The target is the phage gp6-like head-tail connector protein from Peptostreptococcaceae.

Target sequence: MLDRIKDFIKFLGYKIKDVDNSLIDYILGNETDRLKNDINQTEIPEKLEFLLIERVVSAFFNMKISTNSLGDDFSFEESVKLIKMGDTSYDFGDVSSQKDMFVNYINSLGKGSDYICYRKFKW

Starting nanobody (VHH), numbered sequentially along the chain: QVQLVESGGGLVQAGGSLRLSCAASGSTSRLYSMGWYRQAPGKERELVAAISILGGPTYYADSVKGRFTISRDNAKNTVYLQMNSLKPEDTAVYYCAARGARGNYEYWGQGTQVTVSS

Backbone model:
Amino acid sequence: MLDRIKDFIKFLGYKIKDVDNSLIDYILGNETDRLKNDINQTEIPEKLEFLLIERVVSAFFNMKISTNSLGDDFSFEESVKLIKMGDTSYDFGDVSSQKDMFVNYINSLGKGSDYICYRKFKW
Amino acid sequence: QVQLVESGGGLVQAGGSLRLSCAASGSTSRLYSMGWYRQAPGKERELVAAISILGGPTYYADSVKGRFTISRDNAKNTVYLQMNSLKPEDTAVYYCAARGARGNYEYWGQGTQVTVSS
């Protein structure tokens, strides 16, 4: 799980630093608890693991953006190019800035409703 | 629709302690984490500590590990930051923040000043 999360972060052009590991671990724990609550289960079904990965990656980048801590070596333009190469079906919409394109993509992650069929009724 | 109210800031000598409180009110059922940010003059806002509302993990910035402890009271929707062994570099406005979806901290308090004198 953690390796797949880090691979996605690297795919988006971010170089993971040592200080990032504790933040990623926190986000993974928090998003795991949130998804378990969404589906009312104590374990995450294997088929929802990519949804969890998407939620963690989205949260990571939003936290980095909100604290202006992406670093000087991160480029929104290069990340958008990588996304366009890897997800040719994604529609960035009518935004004019590379930052806004990146933010829109990040906020689209983890919005799928596939988990609804895994939700169990609470007694 | 969520309101966050900080309290507990003030002036303290280096080596001293303060306890910050953040009470959440309003539509709090969709909150998944709460945390403390700080911002010193001329610096970027930084995440200091965070805690999962659902009883999950905690996070601490390296600069505060071992000195600060975040905790919460689920019944009161209140989060606390116990700050021990305070240093002048901890001087900042401390903001309570709450996260709804996707790691965005959507809700922010007005901030409370912490000043640590040498």
């Amino acid at each position: 799980m953690l390796d797949r999360i880090k691979d996605f972060i690297k795919f988006l052009g971010y170089k993971i630093k040592d200080v990032d590991n504790s933040l990623i671990d926190y986000i993974l724990g928090n998003e795991t608890d949130r998804l378990k609550n969404d589906i009312n289960q104590t374990e995450i079904p294997e088929k929802l693991e990519f949804l969890l990965i998407e939620r963690v990656v989205s949260a990571f980048f939003n936290m980095k953006i909100s604290t202006n801590s992406l670093g000087d070596d991160f480029s929104f333009e290069e990340s958008v190019k990588l996304i366009k190469m890897g997800d040719t079906s994604y529609d960035f919409g009518d935004v004019s800035s590379q930052k806004d394109m990146f933010v829109n993509y990040i906020n689209s992650l983890g919005k799928g409703s596939d988990y609804i069929c895994y939700r169990k009724f609470k007694w | 629709q969520v309101q966050l109210v900080e309290s507990g800031g003030g002036l303290v000598q280096a080596g001293g302690s303060l306890r910050l409180s953040c009470a959440a009110s309003g539509s709090t059922s969709r909150l998944y984490s709460m945390g403390w940010y700080r911002q010193a003059p001329g610096k970027e806002r930084e995440l200091v500590a965070a805690i999962s509302i659902l009883g999950g993990p905690t996070y601490y910035a390296d600069s505060v590990k071992g000195r600060f402890t975040i905790s919460r009271d689920n019944a009161k929707n209140t989060v606390y930051l116990q700050m021990n062994s305070l240093k002048p570099e901890d001087t900042a406005v401390y903001y309570c923040a709450a996260r709804g979806a996707r790691g965005n901290y959507e809700y922010w308090g007005q901030g409370t000043q912490v000043t640590v004198s040498s």

All structures and effects on binding described here are computed by a model rather than measured.

Step 1 mutates the binder's CDR3 with Tyr105Asp, and predicted affinity decreases. Tyr105 rests against target Met63, whereas the aspartate variant cannot be placed on the target with confidence. A short, charged side chain is probably a poor substitute for an aromatic ring beside methionine. The starting design remains the baseline.

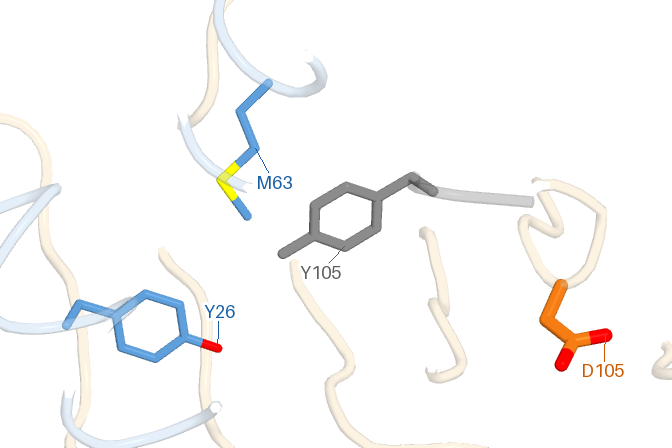
Tyr105Asp overlaid on the earlier pose, with the old side chain in gray, the new one in orange, and target Tyr26 and Met63 in blue. In every panel, a dashed line is a polar contact in that particular model; the text counts only contacts that most of the models share.

Step 2, Ser29Phe/Leu54Lys/Arg102His, ranks far higher and becomes the baseline. In CDR3, Arg102 sat close to target Lys111, pairing like charges; the mostly neutral histidine only grazes target Arg55, Gly110 and Lys111. In CDR2, Lys54 keeps the leucine's packing against target Asp33 and adds a hydrogen bond to target Asn37. Position 29 in CDR1 has no steady contact before or after.

Nearby, the backbones of binder Leu31 and Ile53 gain hydrogen bonds to target Arg34 and Asn30, respectively, while binder Tyr32 and Pro57 lose some packing. Relief of charge repulsion is a plausible contributor, but no single mutation can be credited.

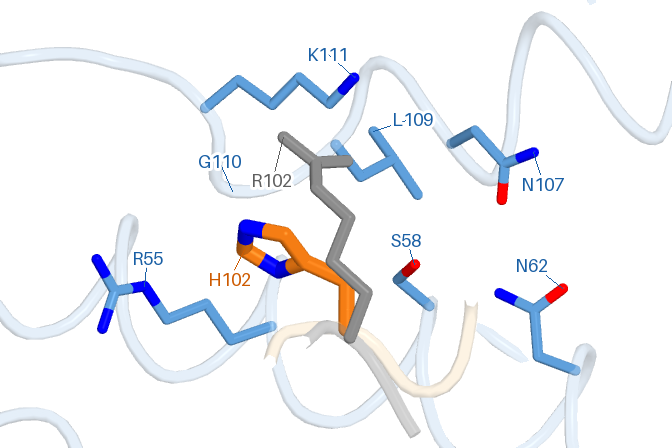
Arg102His among target residues including Arg55, Asn62, Gly110 and Lys111.

Step 3, Ile51Met/Gly103Asn/Asn104Phe, gives a much poorer predicted binder. In the baseline, the Ile51 backbone hydrogen-bonds to target Tyr26, Gly103 skims target Asn62, and Asn104 lies against target Asn107. The variant has no reliable binding mode. Enlarging adjacent CDR3 residues may crowd the interface, though their effect cannot be separated from the CDR2 change.

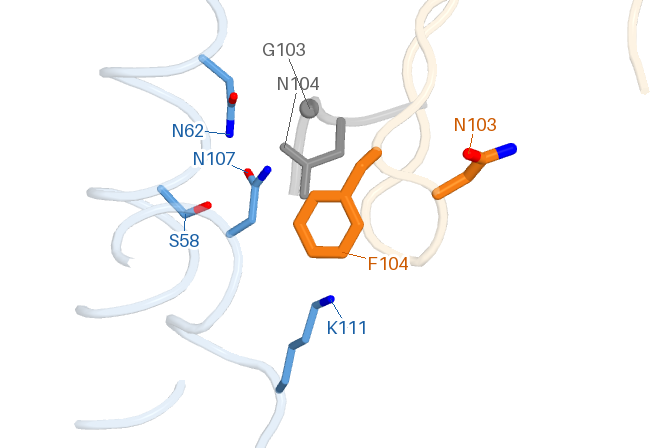
Asn104Phe and Gly103Asn on the earlier pose, with target Ser58, Asn62, Asn107 and Lys111.

In step 4, Ile53Pro is predicted to be strongly deleterious. Ile53 in CDR2 packs against target Asp33 and Arg34 and hydrogen-bonds through its backbone to target Asn30. With proline, the model no longer settles on a pose. Proline restricts the backbone and lacks an amide hydrogen, so it could disturb both the loop's shape and its packing.

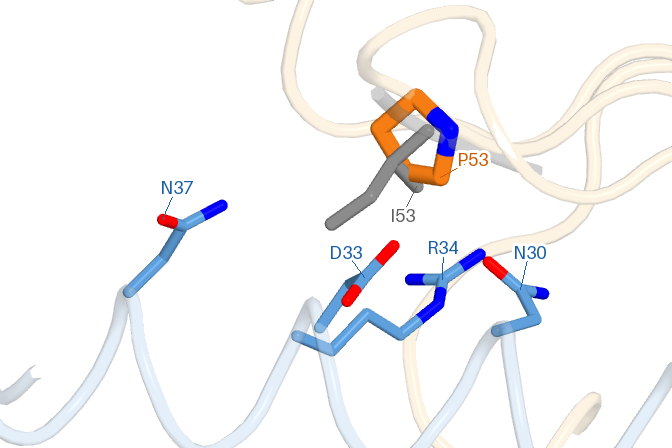
Ile53Pro beside target Asn30, Asp33, Arg34 and Asn37.

Step 5 combines Ala50Val/His102Ala/Glu106His and ranks far lower. Ala50 normally sits against target Tyr26, His102 lightly touches the area around target Arg55, and Glu106 hydrogen-bonds to target Ser66. The variant's placement is uncertain. Extra bulk against the tyrosine or loss of the glutamate's hydrogen bond could be responsible, as could the removal of the histidine ring.

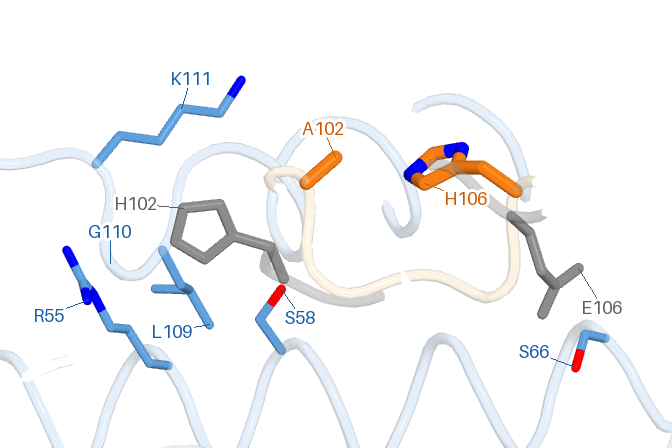
His102Ala and Glu106His on the earlier pose, near target Arg55, Ser58, Ser66 and Lys111.

With Ser33Phe/Ile51Met/Ile53Leu in step 6, predicted affinity decreases sharply. Ser33 in CDR1 lies just within reach of target Tyr26, Asn30 and Arg34, on the helix that binder Ile51 and Ile53 also contact. No dependable complex emerges for the variant. Phenylalanine may be too large for the serine's space, but the CDR2 mutations could matter as well.

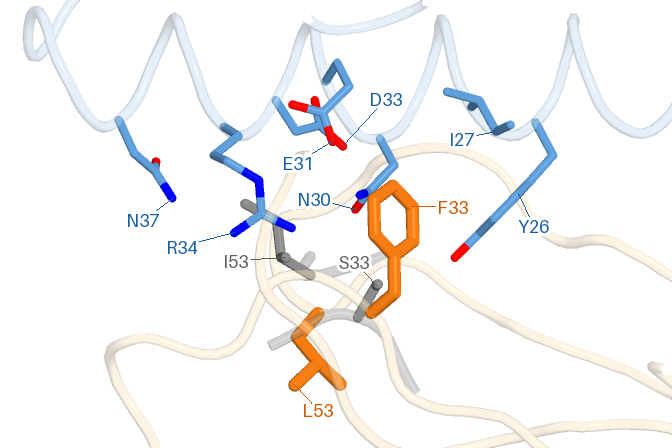
Ser33Phe and Ile53Leu on the earlier pose, facing target Tyr26, Asn30, Asp33 and Arg34.

Step 7, Ile53His, is predicted to destabilize the complex severely. The isoleucine's contacts with target Asn30, Asp33 and Arg34 give way to an unresolved pose. Histidine has an ordinary backbone, so this result and the proline one together suggest that the branched, nonpolar side chain itself matters here.

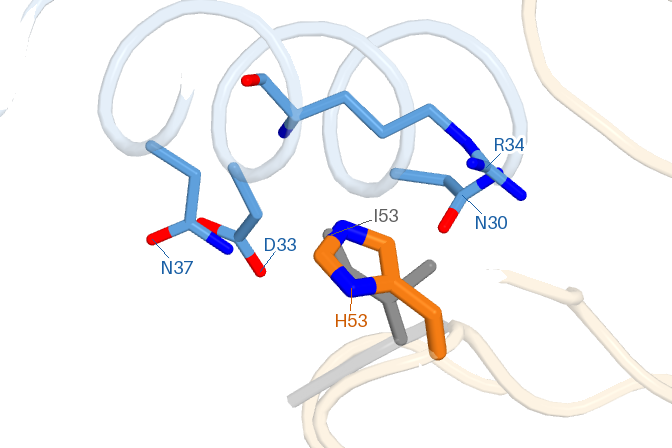
Ile53His with target Asn30, Asp33, Arg34 and Asn37.

Step 8 introduces Arg99Asp in CDR3, and predicted affinity increases. In the baseline, Arg99 leans on target Met63 and hydrogen-bonds to target Ser66. Asp99 instead engages target Arg34 through a salt bridge and a backbone hydrogen bond, although it also lies near the negative charge of target Glu31.

Binder His102 now packs against and hydrogen-bonds to that glutamate, and binder Ser33 gains a hydrogen bond to target Asn30. This polar network appears to outweigh both the repulsion and the lost contacts of binder Ile53 with target Asp33 and binder Lys54 with target Asn37. Asp99 joins the baseline.

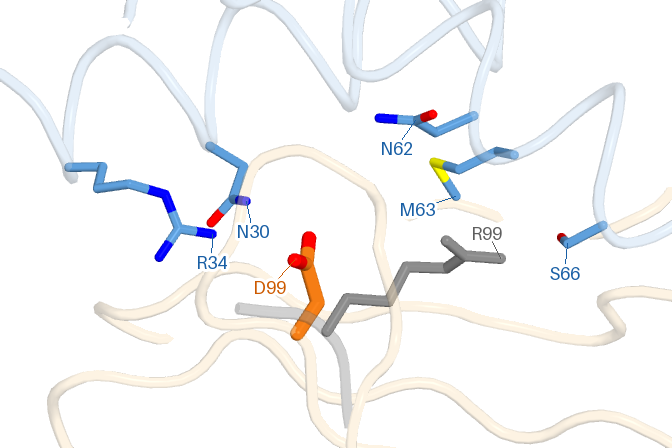
Arg99Asp with target Asn30, Arg34, Asn62, Met63 and Ser66.

Step 9, Tyr59Leu, ranks lower. At this CDR2 position both side chains lie against target Ser22, Leu23 and Tyr26, and the variant even gains contacts elsewhere, including a backbone hydrogen bond between binder His102 and target Ala59. The contacts do not explain the decline; a flat ring may simply cover this patch better.

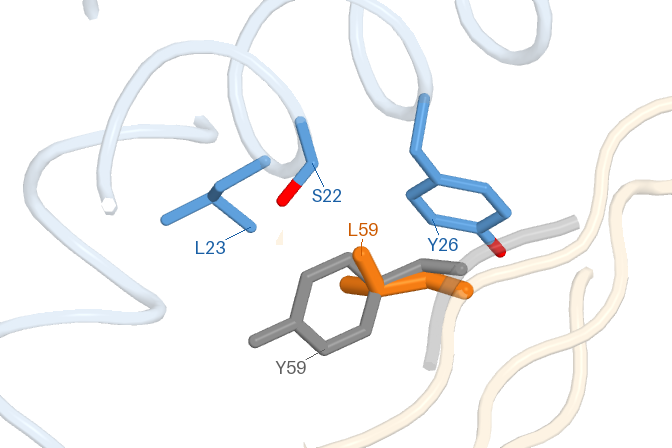
Tyr59Leu against target Ser22, Leu23 and Tyr26.

In step 10, Ser33Tyr makes a far poorer predicted binder. The serine hydrogen-bonds to target Asn30, while the tyrosine variant finds no convincing pose. Tyrosine carries its hydroxyl much farther out, on a bulky ring. A shortage of room would fit both this result and the earlier combination containing Phe33.

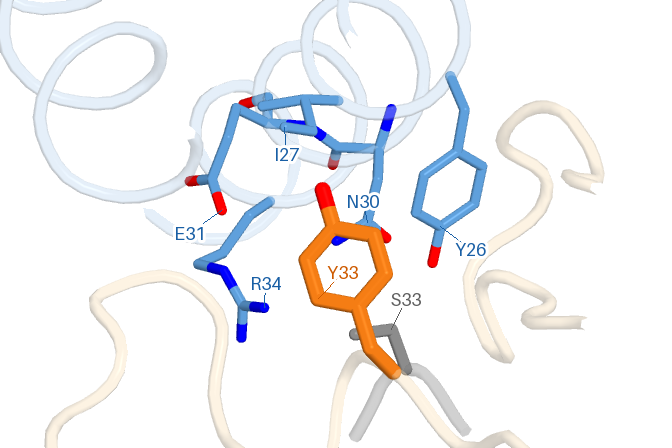
Ser33Tyr on the earlier pose, near target Tyr26, Ile27, Asn30, Glu31 and Arg34.

Step 11, Ile51Tyr/Ile53Asp/Gly103Thr, is predicted to be highly deleterious. The baseline isoleucines make backbone hydrogen bonds to target Tyr26 and Asn30, Ile53 rests on target Arg34, and Gly103 brushes target Ala59, Asn62 and Met63. The model cannot position the variant reliably. Losing the nonpolar side chain at 53 is a likely factor, though added bulk at 51 or 103 may contribute.

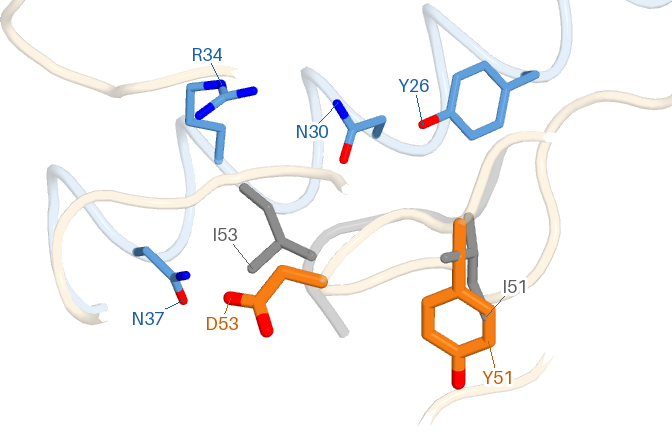
Ile53Asp and Ile51Tyr on the earlier pose, with target Tyr26, Asn30, Arg34 and Asn37.

Step 12, Pro57Thr, is predicted to stabilize the complex. Pro57 in CDR2 touches target Gly29; threonine keeps that contact and also reaches target Tyr26. Binder Ser52 and the Lys54 backbone both gain hydrogen bonds to target Asp33. Releasing the proline's constraint may let the loop settle more closely along the helix. Thr57 is carried forward in the baseline.

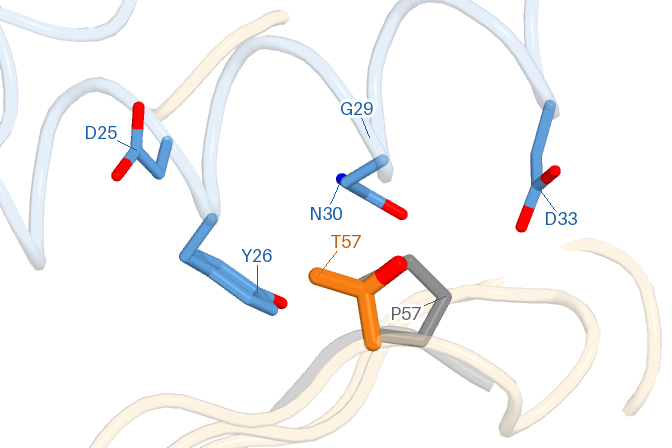
Pro57Thr beside target Asp25, Tyr26, Gly29, Asn30 and Asp33.

Step 13, Gly103Phe, ranks much lower. Where the CDR3 glycine made only glancing contact, phenylalanine packs against target Tyr26, Ile27, Ala59 and Met63. However, hydrogen bonds disappear between binder Arg45 and the target Ser66 backbone, the binder Asp99 backbone and target Arg34, and binder His102 and target Glu31. The ring seems to shift the surrounding interface, at a cost that neither its packing nor a new backbone bond from binder Gly100 to target Arg34 repays.

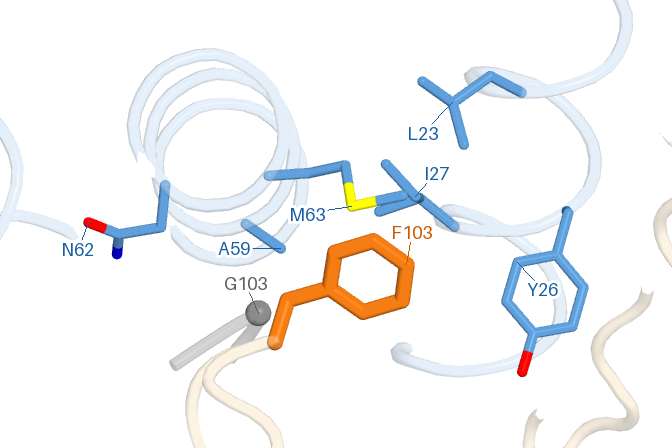
Gly103Phe among target Leu23, Tyr26, Ile27, Ala59, Asn62 and Met63.

Step 14 applies Lys54Leu/Thr57Pro/His102Arg, and predicted affinity decreases greatly. In the baseline, Lys54 contacts target Asp33, Thr57 meets target Tyr26 and Gly29, and His102 engages target Glu31, Arg55 and Asn62. Restoring the starting residues leaves the binding mode undefined. Arginine would return a positive charge to the neighborhood of target Arg55 and Lys111, and proline undoes the change from step 12, but each mutation's share is unknown.

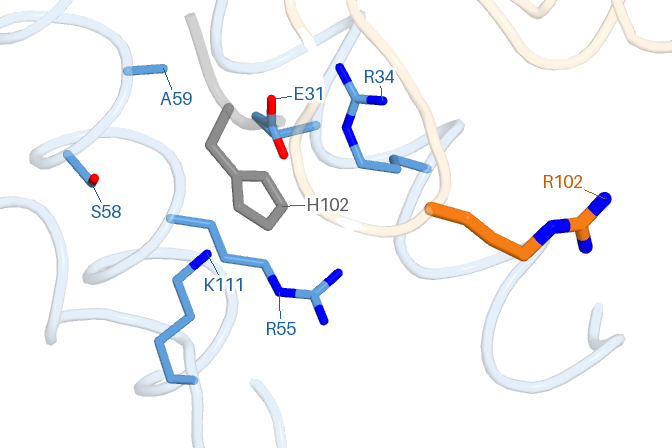
His102Arg on the earlier pose, near target Glu31, Arg34, Arg55 and Lys111.

In step 15, Ser52Leu is predicted to destabilize the complex strongly. Ser52 in CDR2 nestles against target Asn30 and hydrogen-bonds to target Asp33. The leucine variant yields no trustworthy pose, plausibly because its side chain is too large for this spot and cannot form a hydrogen bond.

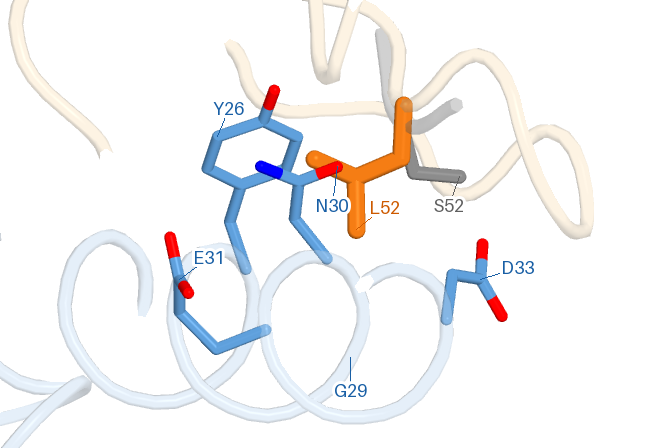
Ser52Leu on the earlier pose, facing target Tyr26, Gly29, Asn30 and Asp33.

Step 16, Tyr59Phe, is predicted to be roughly neutral. Phenylalanine covers target Ser22, Leu23 and Tyr26 as tyrosine does, although elsewhere binder Arg45 loses its hydrogen bond to the target Ser66 backbone. Taken with the leucine result, this suggests that the aromatic ring matters more than the hydroxyl. The baseline keeps Tyr59.

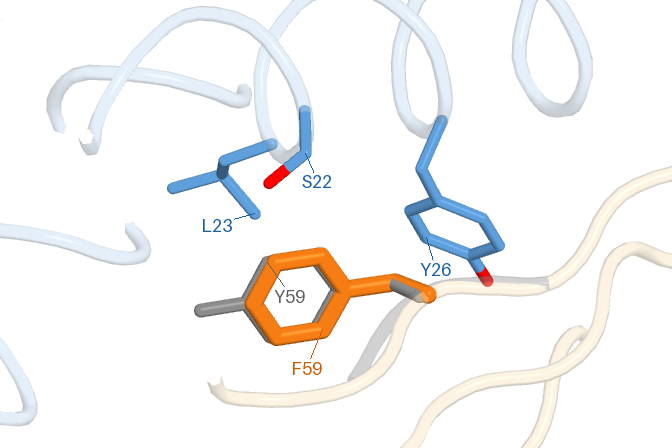
Tyr59Phe against target Ser22, Leu23 and Tyr26.

Step 17, Ser52Asn, produces a poorer predicted binder. Asparagine preserves the serine's contacts with target Asn30 and Asp33, but binder Lys54 loses its backbone bond to that aspartate and binder Thr57 no longer meets target Gly29. New contacts from binder Leu31 and Ile53 apparently do not compensate. As with leucine, size may be the problem, here softened by a side chain that can still hydrogen-bond.

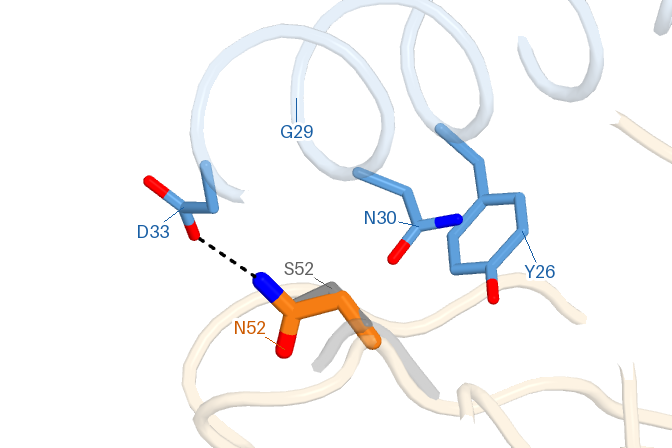
Ser52Asn beside target Tyr26, Gly29, Asn30 and Asp33.

Step 18, Ser52Leu/Tyr59Val/Asn104Ser, ranks far lower. It replaces the serine bonded to target Asp33, the ring lying on target Ser22, Leu23 and Tyr26, and the asparagine that touches target Asn62 and hydrogen-bonds to target Asn107. The resulting pose is indeterminate. Ser52Leu alone had a similar effect, so little can be inferred about the other mutations.

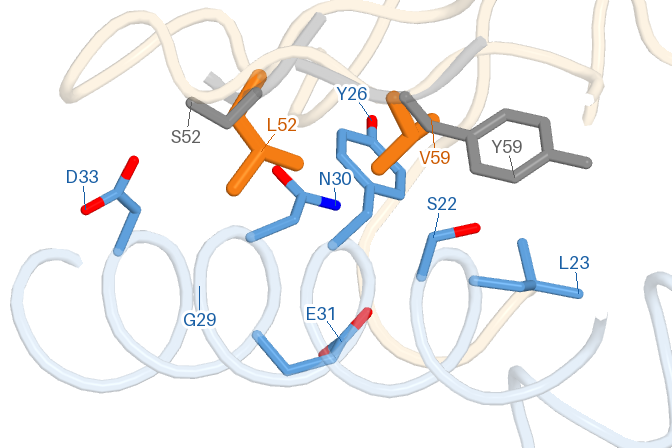
Tyr59Val and Ser52Leu on the earlier pose, with target Ser22, Leu23, Tyr26, Asn30 and Asp33.

The best design overall is the baseline from step 12, carrying Ser29Phe/Leu54Lys/Pro57Thr/Arg99Asp/Arg102His. It ranks far higher than the starting nanobody, and its interface is predicted with confidence.

Final sequence: QVQLVESGGGLVQAGGSLRLSCAASGSTFRLYSMGWYRQAPGKERELVAAISIKGGTTYYADSVKGRFTISRDNAKNTVYLQMNSLKPEDTAVYYCAADGAHGNYEYWGQGTQVTVSS

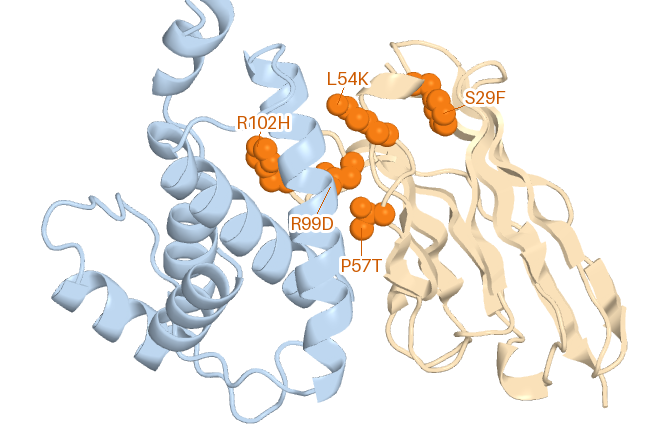
The whole final complex, with the target in pale blue, the binder in pale orange and the side chains that differ from the start as orange spheres.

The predictions favor a binder whose CDR2 fits closely along the target helix from Ser22 to Arg34, held by backbone hydrogen bonds from binder positions 51, 53 and 54. Small polar side chains suit this surface: serine at 33 for target Asn30, serine at 52 for target Asp33, and threonine at 57 against target Tyr26 and Gly29. Position 53 favors isoleucine against target Arg34, and position 59 an aromatic ring, either tyrosine or phenylalanine.

In CDR3, the predictions favor aspartate at 99 opposite target Arg34 and glycine at 103. The preferred design also has His102 against target Glu31 and Arg55, Asn104 by target Asn62 and Asn107, and Tyr105 on target Met63. Binder His102, Lys54 and Phe29 arrived together, so their individual value is unresolved. Framework residues Tyr37, Glu44 and Arg45 contact target Ser66 to Asn68, but no step varies them.

The predictions disfavor larger side chains at binder positions 33, 52 and 103, replacement of Ile53, proline at 57, an aliphatic residue at 59 and aspartate at 105. Arginine at 102, near the target's positive charges, is probably best avoided too. Extra packing is not expected to help when it displaces the hydrogen bonds around it.